User: Which surface of the target does this binder cover? The target is the mitochondrial ubiquinone biosynthesis protein COQ4 from Smittium culicis.

Target: MLASPSGRQVLKDRPLLNFGPSDLARFEALPANTLGRAYFDFMARYGLDSGGRPPTRFVESDRGDSAELAYVMTRYRQSHDFYHVVLNKSISIVDELAIKYYEHLQTGLPVGLIAALAGQSRLSRSESHEFWNVLVPWAHMAASSSSNEQMLINVYWEKHIEDDIDQLRRSLNVFL

Starting binder: ETRLIRILRNQDEEFRREFARYVEELVDYLESGGDPDAEGFDWEEVEDLLEEYVPDEEDREELMNFFFEIVEYYQ

The predicted pose of the binder on its target:
């Protein structure tokens, strides 16, 4: 996050993506092409709620670095639904694994790869075929040229709510 | 693109499912506080699986290295 201006601003401001009924009503009223409207439609379609995400599993310490890490994990959990929206991925198990693999390619962190590979045991035969023959190639194409500013964890989502989602995807080098 | 992914993509589905089961078992063991050097995870079974399905020694080493990376991640 430190190599990205947007990521540094998120760490400085420490915003929370907790959306109440008035926020969702505003998002519903936005034009169909916007990030906020797409987020509303996604959350409503699957009956999802932005609040109530459990805390991270990271061990807290008395040091400020631990507080920053705890925030990053909270931010990741709260922003995850925006990943589905921007990447146009459903809540199915196979799509969740595809997102985890995409995150691994962007961040280089092993957790996304571990999650994606461990989850293979839960896929049906057809889902496994889709993952390996469709979603893996997609993830390599979509994630391989991401700059630090284009990494999804670095996006300041609150500032893009009214943006055209196709323009946002292009600015993040996201290909569907 | 990575060698690991290429190896797994070229295997049949039964191998990938068994590989995934052992990955999940190691993760569960380590998350519960298990000691990777103790007898709580059967490394020999993993080695046996790899020898059965993966004839190339370098490919087997790449797959085993992934398990060691999991251990490092949880340390």
């Amino acid at each position: 996050m430190l190599a990205s201006p947007s990521g540094r601003q998120v760490l400085k401001d420490r915003p929370l993506l907790n959306f109440g009924p008035s926020d969702l009503a505003r998002f519903e009223a936005l034009p169909a092409n916007t990030l906020g409207r797409a987020y509303f439609d996604f959350m409503a379609r699957y009956g999802l709620d932005s609040g109530g995400r459990p805390p991270t599993r990271f061990v807290e310490s008395d040091r400020g670095d631990s507080a920053e890490l705890a925030y990053v994990m909270t931010r990741y959990r709260q922003s995850h639904d925006f990943y589905h929206v921007v990447l146009n991925k459903s809540i199915s198990i196979v799509d969740e694994l595809a997102i985890k693999y995409y995150e691994h390619l962007q961040t280089g962190l092993p957790v996304g790869l571990i999650a994606a590979l461990a989850g293979q045991s839960r896929l049906s035969r057809s889902e496994s075929h889709e993952f390996w023959n469709v979603l893996v190639p997609w993830a390599h194409m979509a994630a391989s040229s991401s700059s630090n500013e284009q990494m999804l964890i670095n996006v300041y989502w609150e500032k893009h709510i009214e943006d055209d989602i196709d323009q946002l995807r292009r600015s993040l080098n996201v290909f569907l | 693109e990575t060698r690991l992914i290429r190896i797994l993509r070229n295997q049949d589905e039964e191998f990938r499912r068994e590989f995934a089961r052992y990955v999940e078992e190691l993760v569960d063991y380590l998350e519960s506080g298990g000691d990777p050097d103790a007898e709580g995870f059967d490394w020999e079974e993993v080695e046996d699986l790899l020898e059965e399905y993966v004839p190339d020694e370098e490919d087997r080493e790449e797959l085993m290295n992934f398990f060691f990376e999991i251990v490092e991640y949880y340390q």

Model: It covers a largely helical patch running from Y101 to W132. The binder's first helix lies against Y101, L117 and W132, its second passes A118 through L123, and its fourth covers the greasy stretch from P110 to L117. Residues numbered above 100 are the target's, and the rest are the binder's unless I say otherwise. All structures and binding outcomes here are computed from models, not measured.

User: The first round makes E13D and R16F. What happens?

Model: E13 grazes R125 and S128, while R16 rests on W132. The pair ranks far worse than the start, with no reliable pose. Phenylalanine may not reproduce the fit of arginine's flexible, charged side chain, though the shorter acid could also matter.

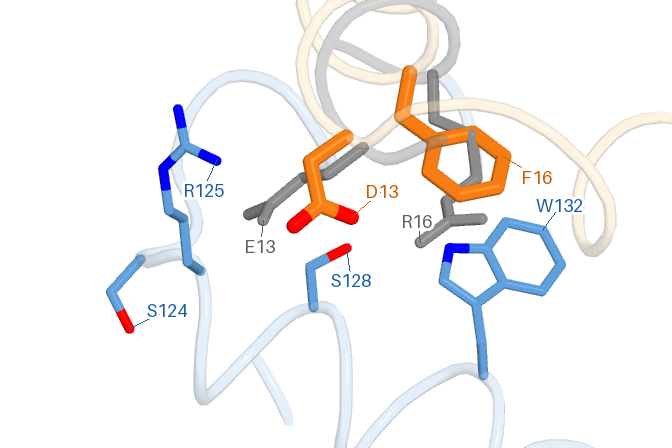
Binder edits E13D and R16F near target R125, S128 and W132, with old side chains gray, new ones orange and target residues blue. Each close-up shows one of several predicted models, with close polar atoms joined by dashes; the description keeps to bonds found in a majority of the models.

User: What about R9A with R17K?

Model: R9 lies on W132, and R17 hydrogen-bonds to the backbone of S121 and L123. The ranking hardly moves, so the start remains the working design. A9 still touches W132 and K17 keeps the L123 bond, suggesting that neither arginine is essential.

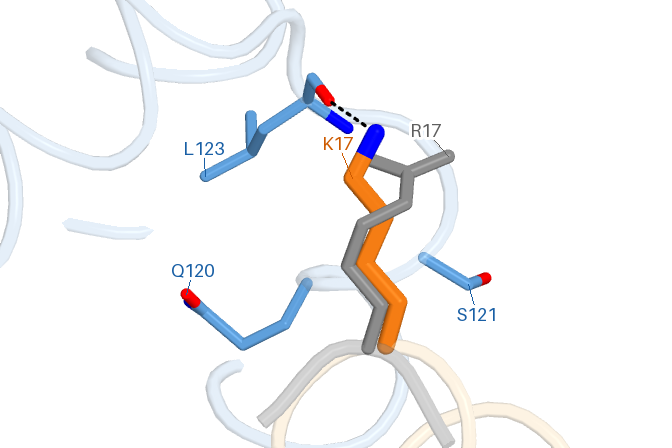
R17K beside target Q120, S121 and L123.

User: And L8F with E13R?

Model: L8 sits against L117 and W132, and E13 is at the edge of the contact. This version comes out behind in the prediction, even though F8 also reaches Q120 and R13 bonds to the L123 backbone. The ring may crowd its site, or R13 may sit poorly against the like charge of R125.

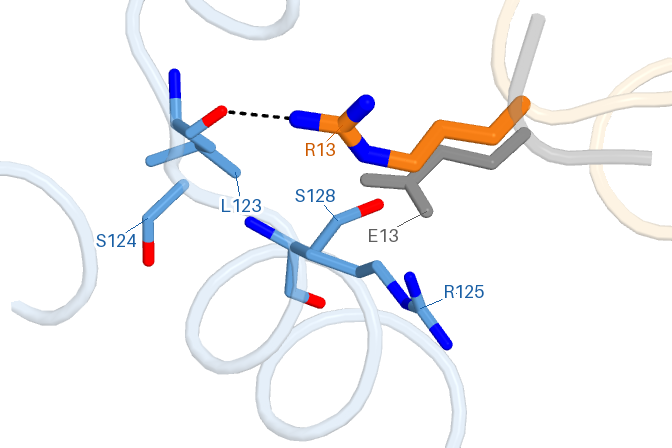
E13R with target L123, R125 and S128.

User: How do I5V and I70L fare?

Model: I5 touches Y101 and W132, and I70 touches I114. Together the edits are predicted to impair binding. L70 still meets I114, but the shorter V5 loses W132, which is the likelier cost.

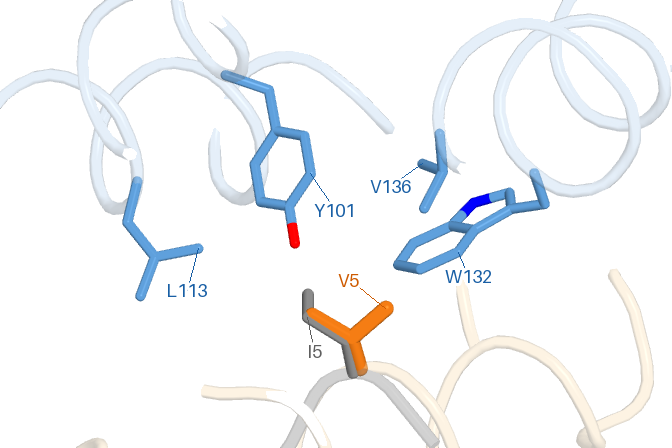
I5V among target Y101, L113 and W132.

User: Suppose the edits are E1Y and I5S.

Model: E1 has no lasting partner, whereas I5 spans Y101 and W132. The design falls far behind in the prediction and finds no dependable placement. Small, polar serine probably cannot cover those aromatic rings, although tyrosine's part is unknown.

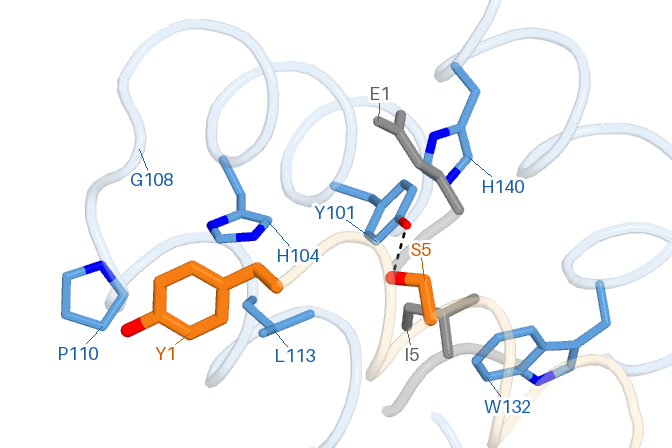
I5S and E1Y near target Y101, H104 and W132.

User: What do E1I and A20K do?

Model: E1 is free, and A20 nestles against Q120 and S121. They are predicted to diminish binding sharply, and the pose becomes uncertain. Where a lone methyl group already meets the target, lysine probably lacks room.

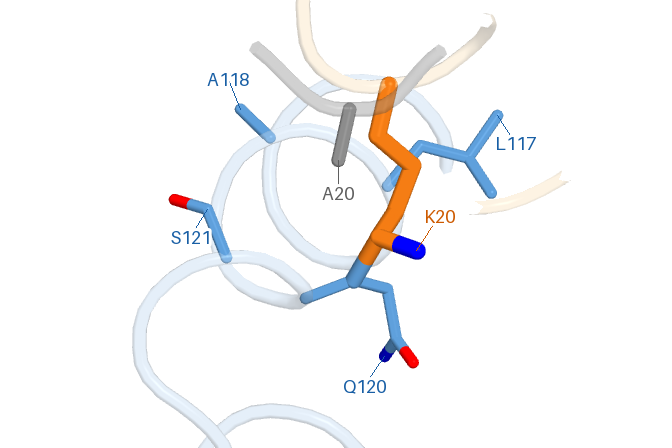
A20K facing target A118, Q120 and S121.

User: Next come E31D, F66L and I70L.

Model: E31 forms a salt bridge with target R57, F66 covers L113, I114 and L117, and I70 adjoins it on I114. The trio ranks much worse, without a trustworthy pose. Losing the broad ring at 66 while reshaping its neighbour may loosen this hydrophobic cluster, but no edit is isolated.

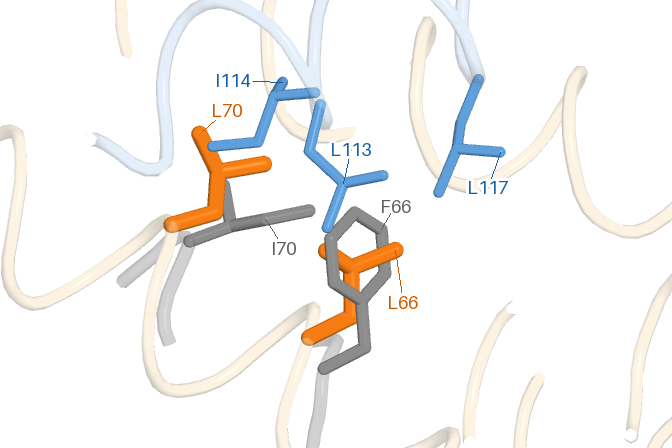
F66L and I70L over target L113, I114 and L117.

User: What about R9V, E13Y and F66W?

Model: R9 contacts W132, E13 brushes R125 and S128, and F66 lies across the greasy stretch. The prediction comes out about level, and the working design stays. V9 and W66 keep the old partners, while Y13 spreads over L123, S124, R125 and S128. Position 66 seems to accept a larger aromatic, and the extra contacts bring no net gain.

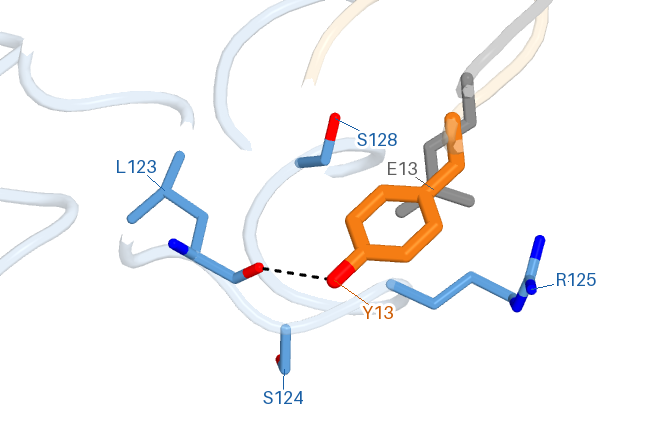
E13Y alongside target L123, S124, R125 and S128.

User: And R17Y with F66P?

Model: R17 bonds to the target backbone at S121 and L123, and F66 covers L113, I114 and L117. This pair ranks worse. Y17 merely leans on S121, P66 keeps only L117, and Y73 slips off P110 and I114. Proline may distort the fourth helix, and the lost hydrogen bonds could add to the cost.

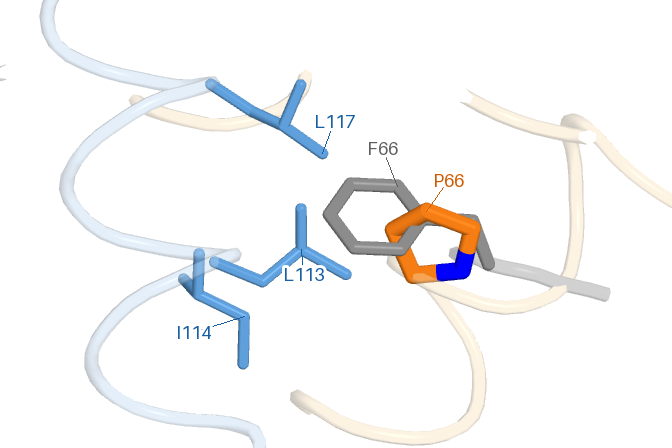
F66P opposite target L113, I114 and L117.

User: What happens with E1S, R17K and E25R?

Model: Neither E1 nor E25 has a steady partner, and R17 holds the S121 and L123 backbone. The set is predicted to improve binding, so all three edits enter the working design. S1 hydrogen-bonds to H104, K17 keeps the L123 bond, and R25 makes no stable contact. Since R17K appeared earlier in a neutral pair, the serine bond or the changed charge is a plausible cause.

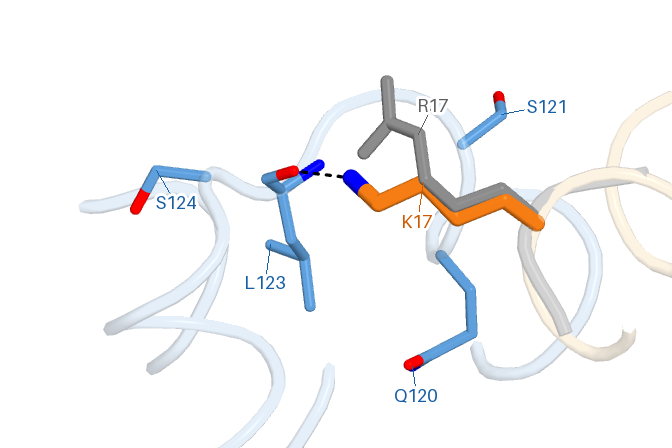
R17K near target S121, L123 and S124.

User: On that design, how do I5L, A20M and E24K fare?

Model: I5 meets Y101 and W132, A20 now touches A118 as well as Q120 and S121, and E24 bonds to S121 and pairs with R122. The result ranks far worse and has no convincing pose. Methionine may crowd position 20, lysine puts a positive charge beside R122, and leucine changes the shape at 5. Any could contribute.

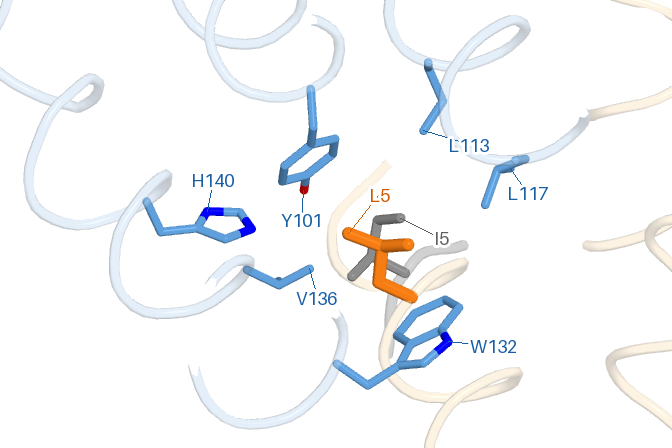
I5L among target Y101, L117 and W132.

User: What about R9Q, A20L and E24N?

Model: R9 lies on W132 and now bonds to its backbone, A20 fits against A118, Q120 and S121, and E24 engages S121 and R122. A large drop in binding is predicted. Q9 preserves its contacts, but L20 shifts to L117 and Q120, N24 trades its partners for A118, and K17 loses L123. Leucine may push the second helix out of position, and the missing salt bridge may hurt too.

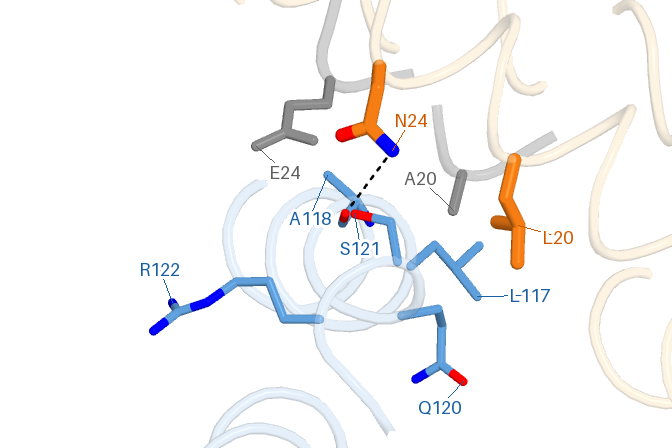
A20L and N24, from the edit E24N, near target A118, Q120, S121 and R122.

User: And L4P, R9L and E13S?

Model: L4 skims L113 and L117, R9 holds W132, and E13 forms a salt bridge with R125 in this design. The variant comes out behind in the prediction. P4 still skims the same residues, L9 touches W132 without the hydrogen bond, and S13 loses contact. The lost polar interactions or proline's strain on the first helix could explain it.

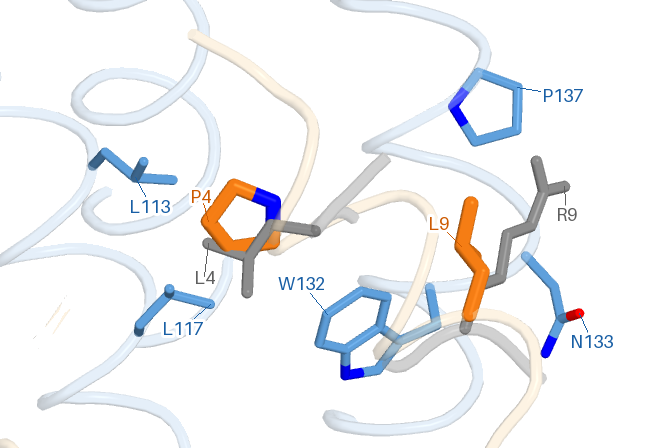
R9L and L4P near target L113, L117 and W132.

User: What do E31P and I70R do?

Model: E31 pairs with target R57, and I70 rests on I114. They are predicted to impair binding severely, leaving no reliable pose. Arginine brings a charge onto a hydrophobic surface, and proline may disrupt the second helix.

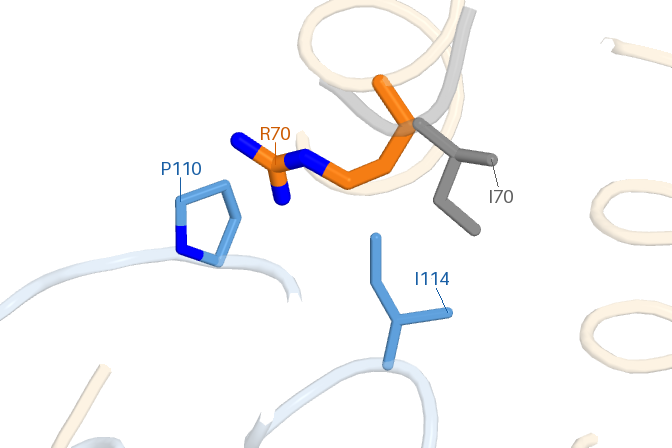
I70R beside target P110 and I114.

User: How about A20G with E31I?

Model: A20 presses on A118, Q120 and S121, and E31 has its salt bridge to target R57. This pair comes out ahead in the prediction and joins the working design. G20 only grazes L117 and A118, and I31 has no steady partner, but K17 and R21 now settle on S121, and E13 bonds to the R125 backbone. Removing the methyl group may let the helix sit closer, though neither edit is tested alone. The R57 salt bridge appears dispensable.

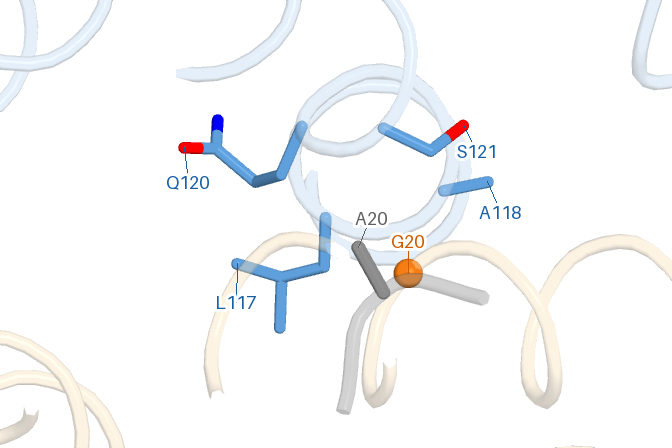
A20G facing target L117, A118, Q120 and S121.

User: From there, what about E13F and G20E?

Model: E13 touches S128 and holds R125 by a salt bridge and a backbone bond, while G20 is barely in contact. The design ranks far worse. F13 lies along S124, R125 and S128 without those polar links, E20 meets Q120, and R21 leaves S121. Tyrosine was tolerated at 13 in an earlier background, so bulk at 20 is the stronger suspect.

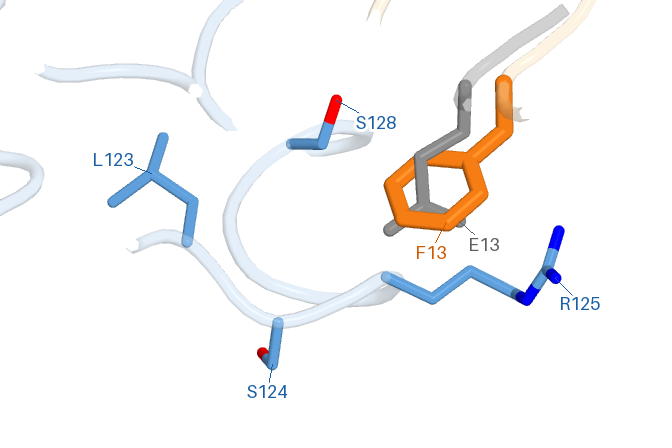
E13F alongside target S124, R125 and S128.

User: And T2L with V27A?

Model: T2 has no regular partner, and V27 just reaches I114. Predicted binding is essentially unchanged, so neither edit is kept. L2 gains H140 and A27 meets target F58, while K17 loses its L123 bond, and these changes may offset each other.

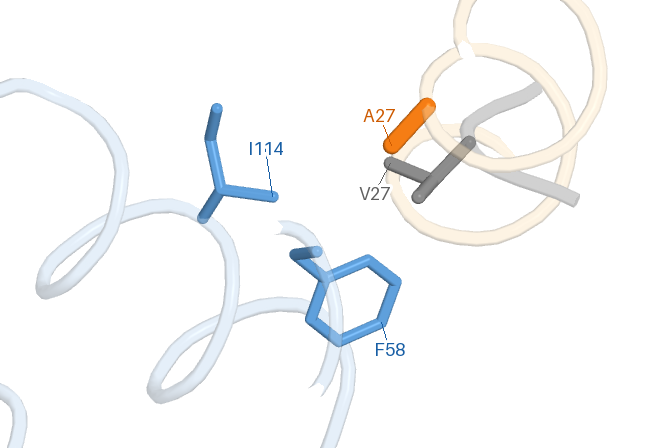
V27A near target F58 and I114.

User: Which design is best overall?

Model: The one carrying E1S, R17K, A20G, E25R and E31I. It ranks far better than the start, and its interface is predicted with confidence.

Final binder: STRLIRILRNQDEEFRKEFGRYVERLVDYLISGGDPDAEGFDWEEVEDLLEEYVPDEEDREELMNFFFEIVEYYQ

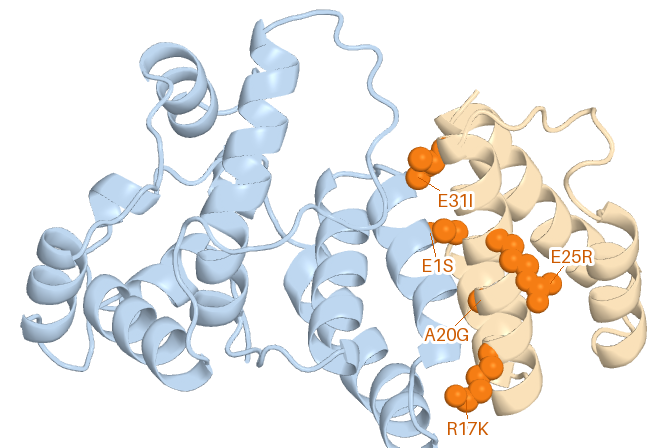
The whole final complex, with the target pale blue, the binder pale orange and side chains that differ from the start as orange spheres.

User: So what does this target want from a binder?

Model: The predictions favor hydrophobic cover on its helices: isoleucine at 5 against Y101 and W132, leucine at 8 against L117 and W132, a large aromatic at 66 over L113, I114 and L117, isoleucine at 70 on I114, and tyrosine at 73 on P110 and V111. Position 20 does best with glycine or alanine, as every variant with something larger there ranks far worse.

Around that core, they favor serine at 1 for H104, glutamate at 13 for R125, arginine at 16 for S128 and W132, and lysine or arginine at 17 for the L123 backbone. Position 9 is more forgiving, and 31 needs no acid. The things to avoid are bulk at 20, polar or charged side chains at 5 and 70, and proline within the helices. These preferences are inferred from edits made in groups, so the role of any single residue remains tentative.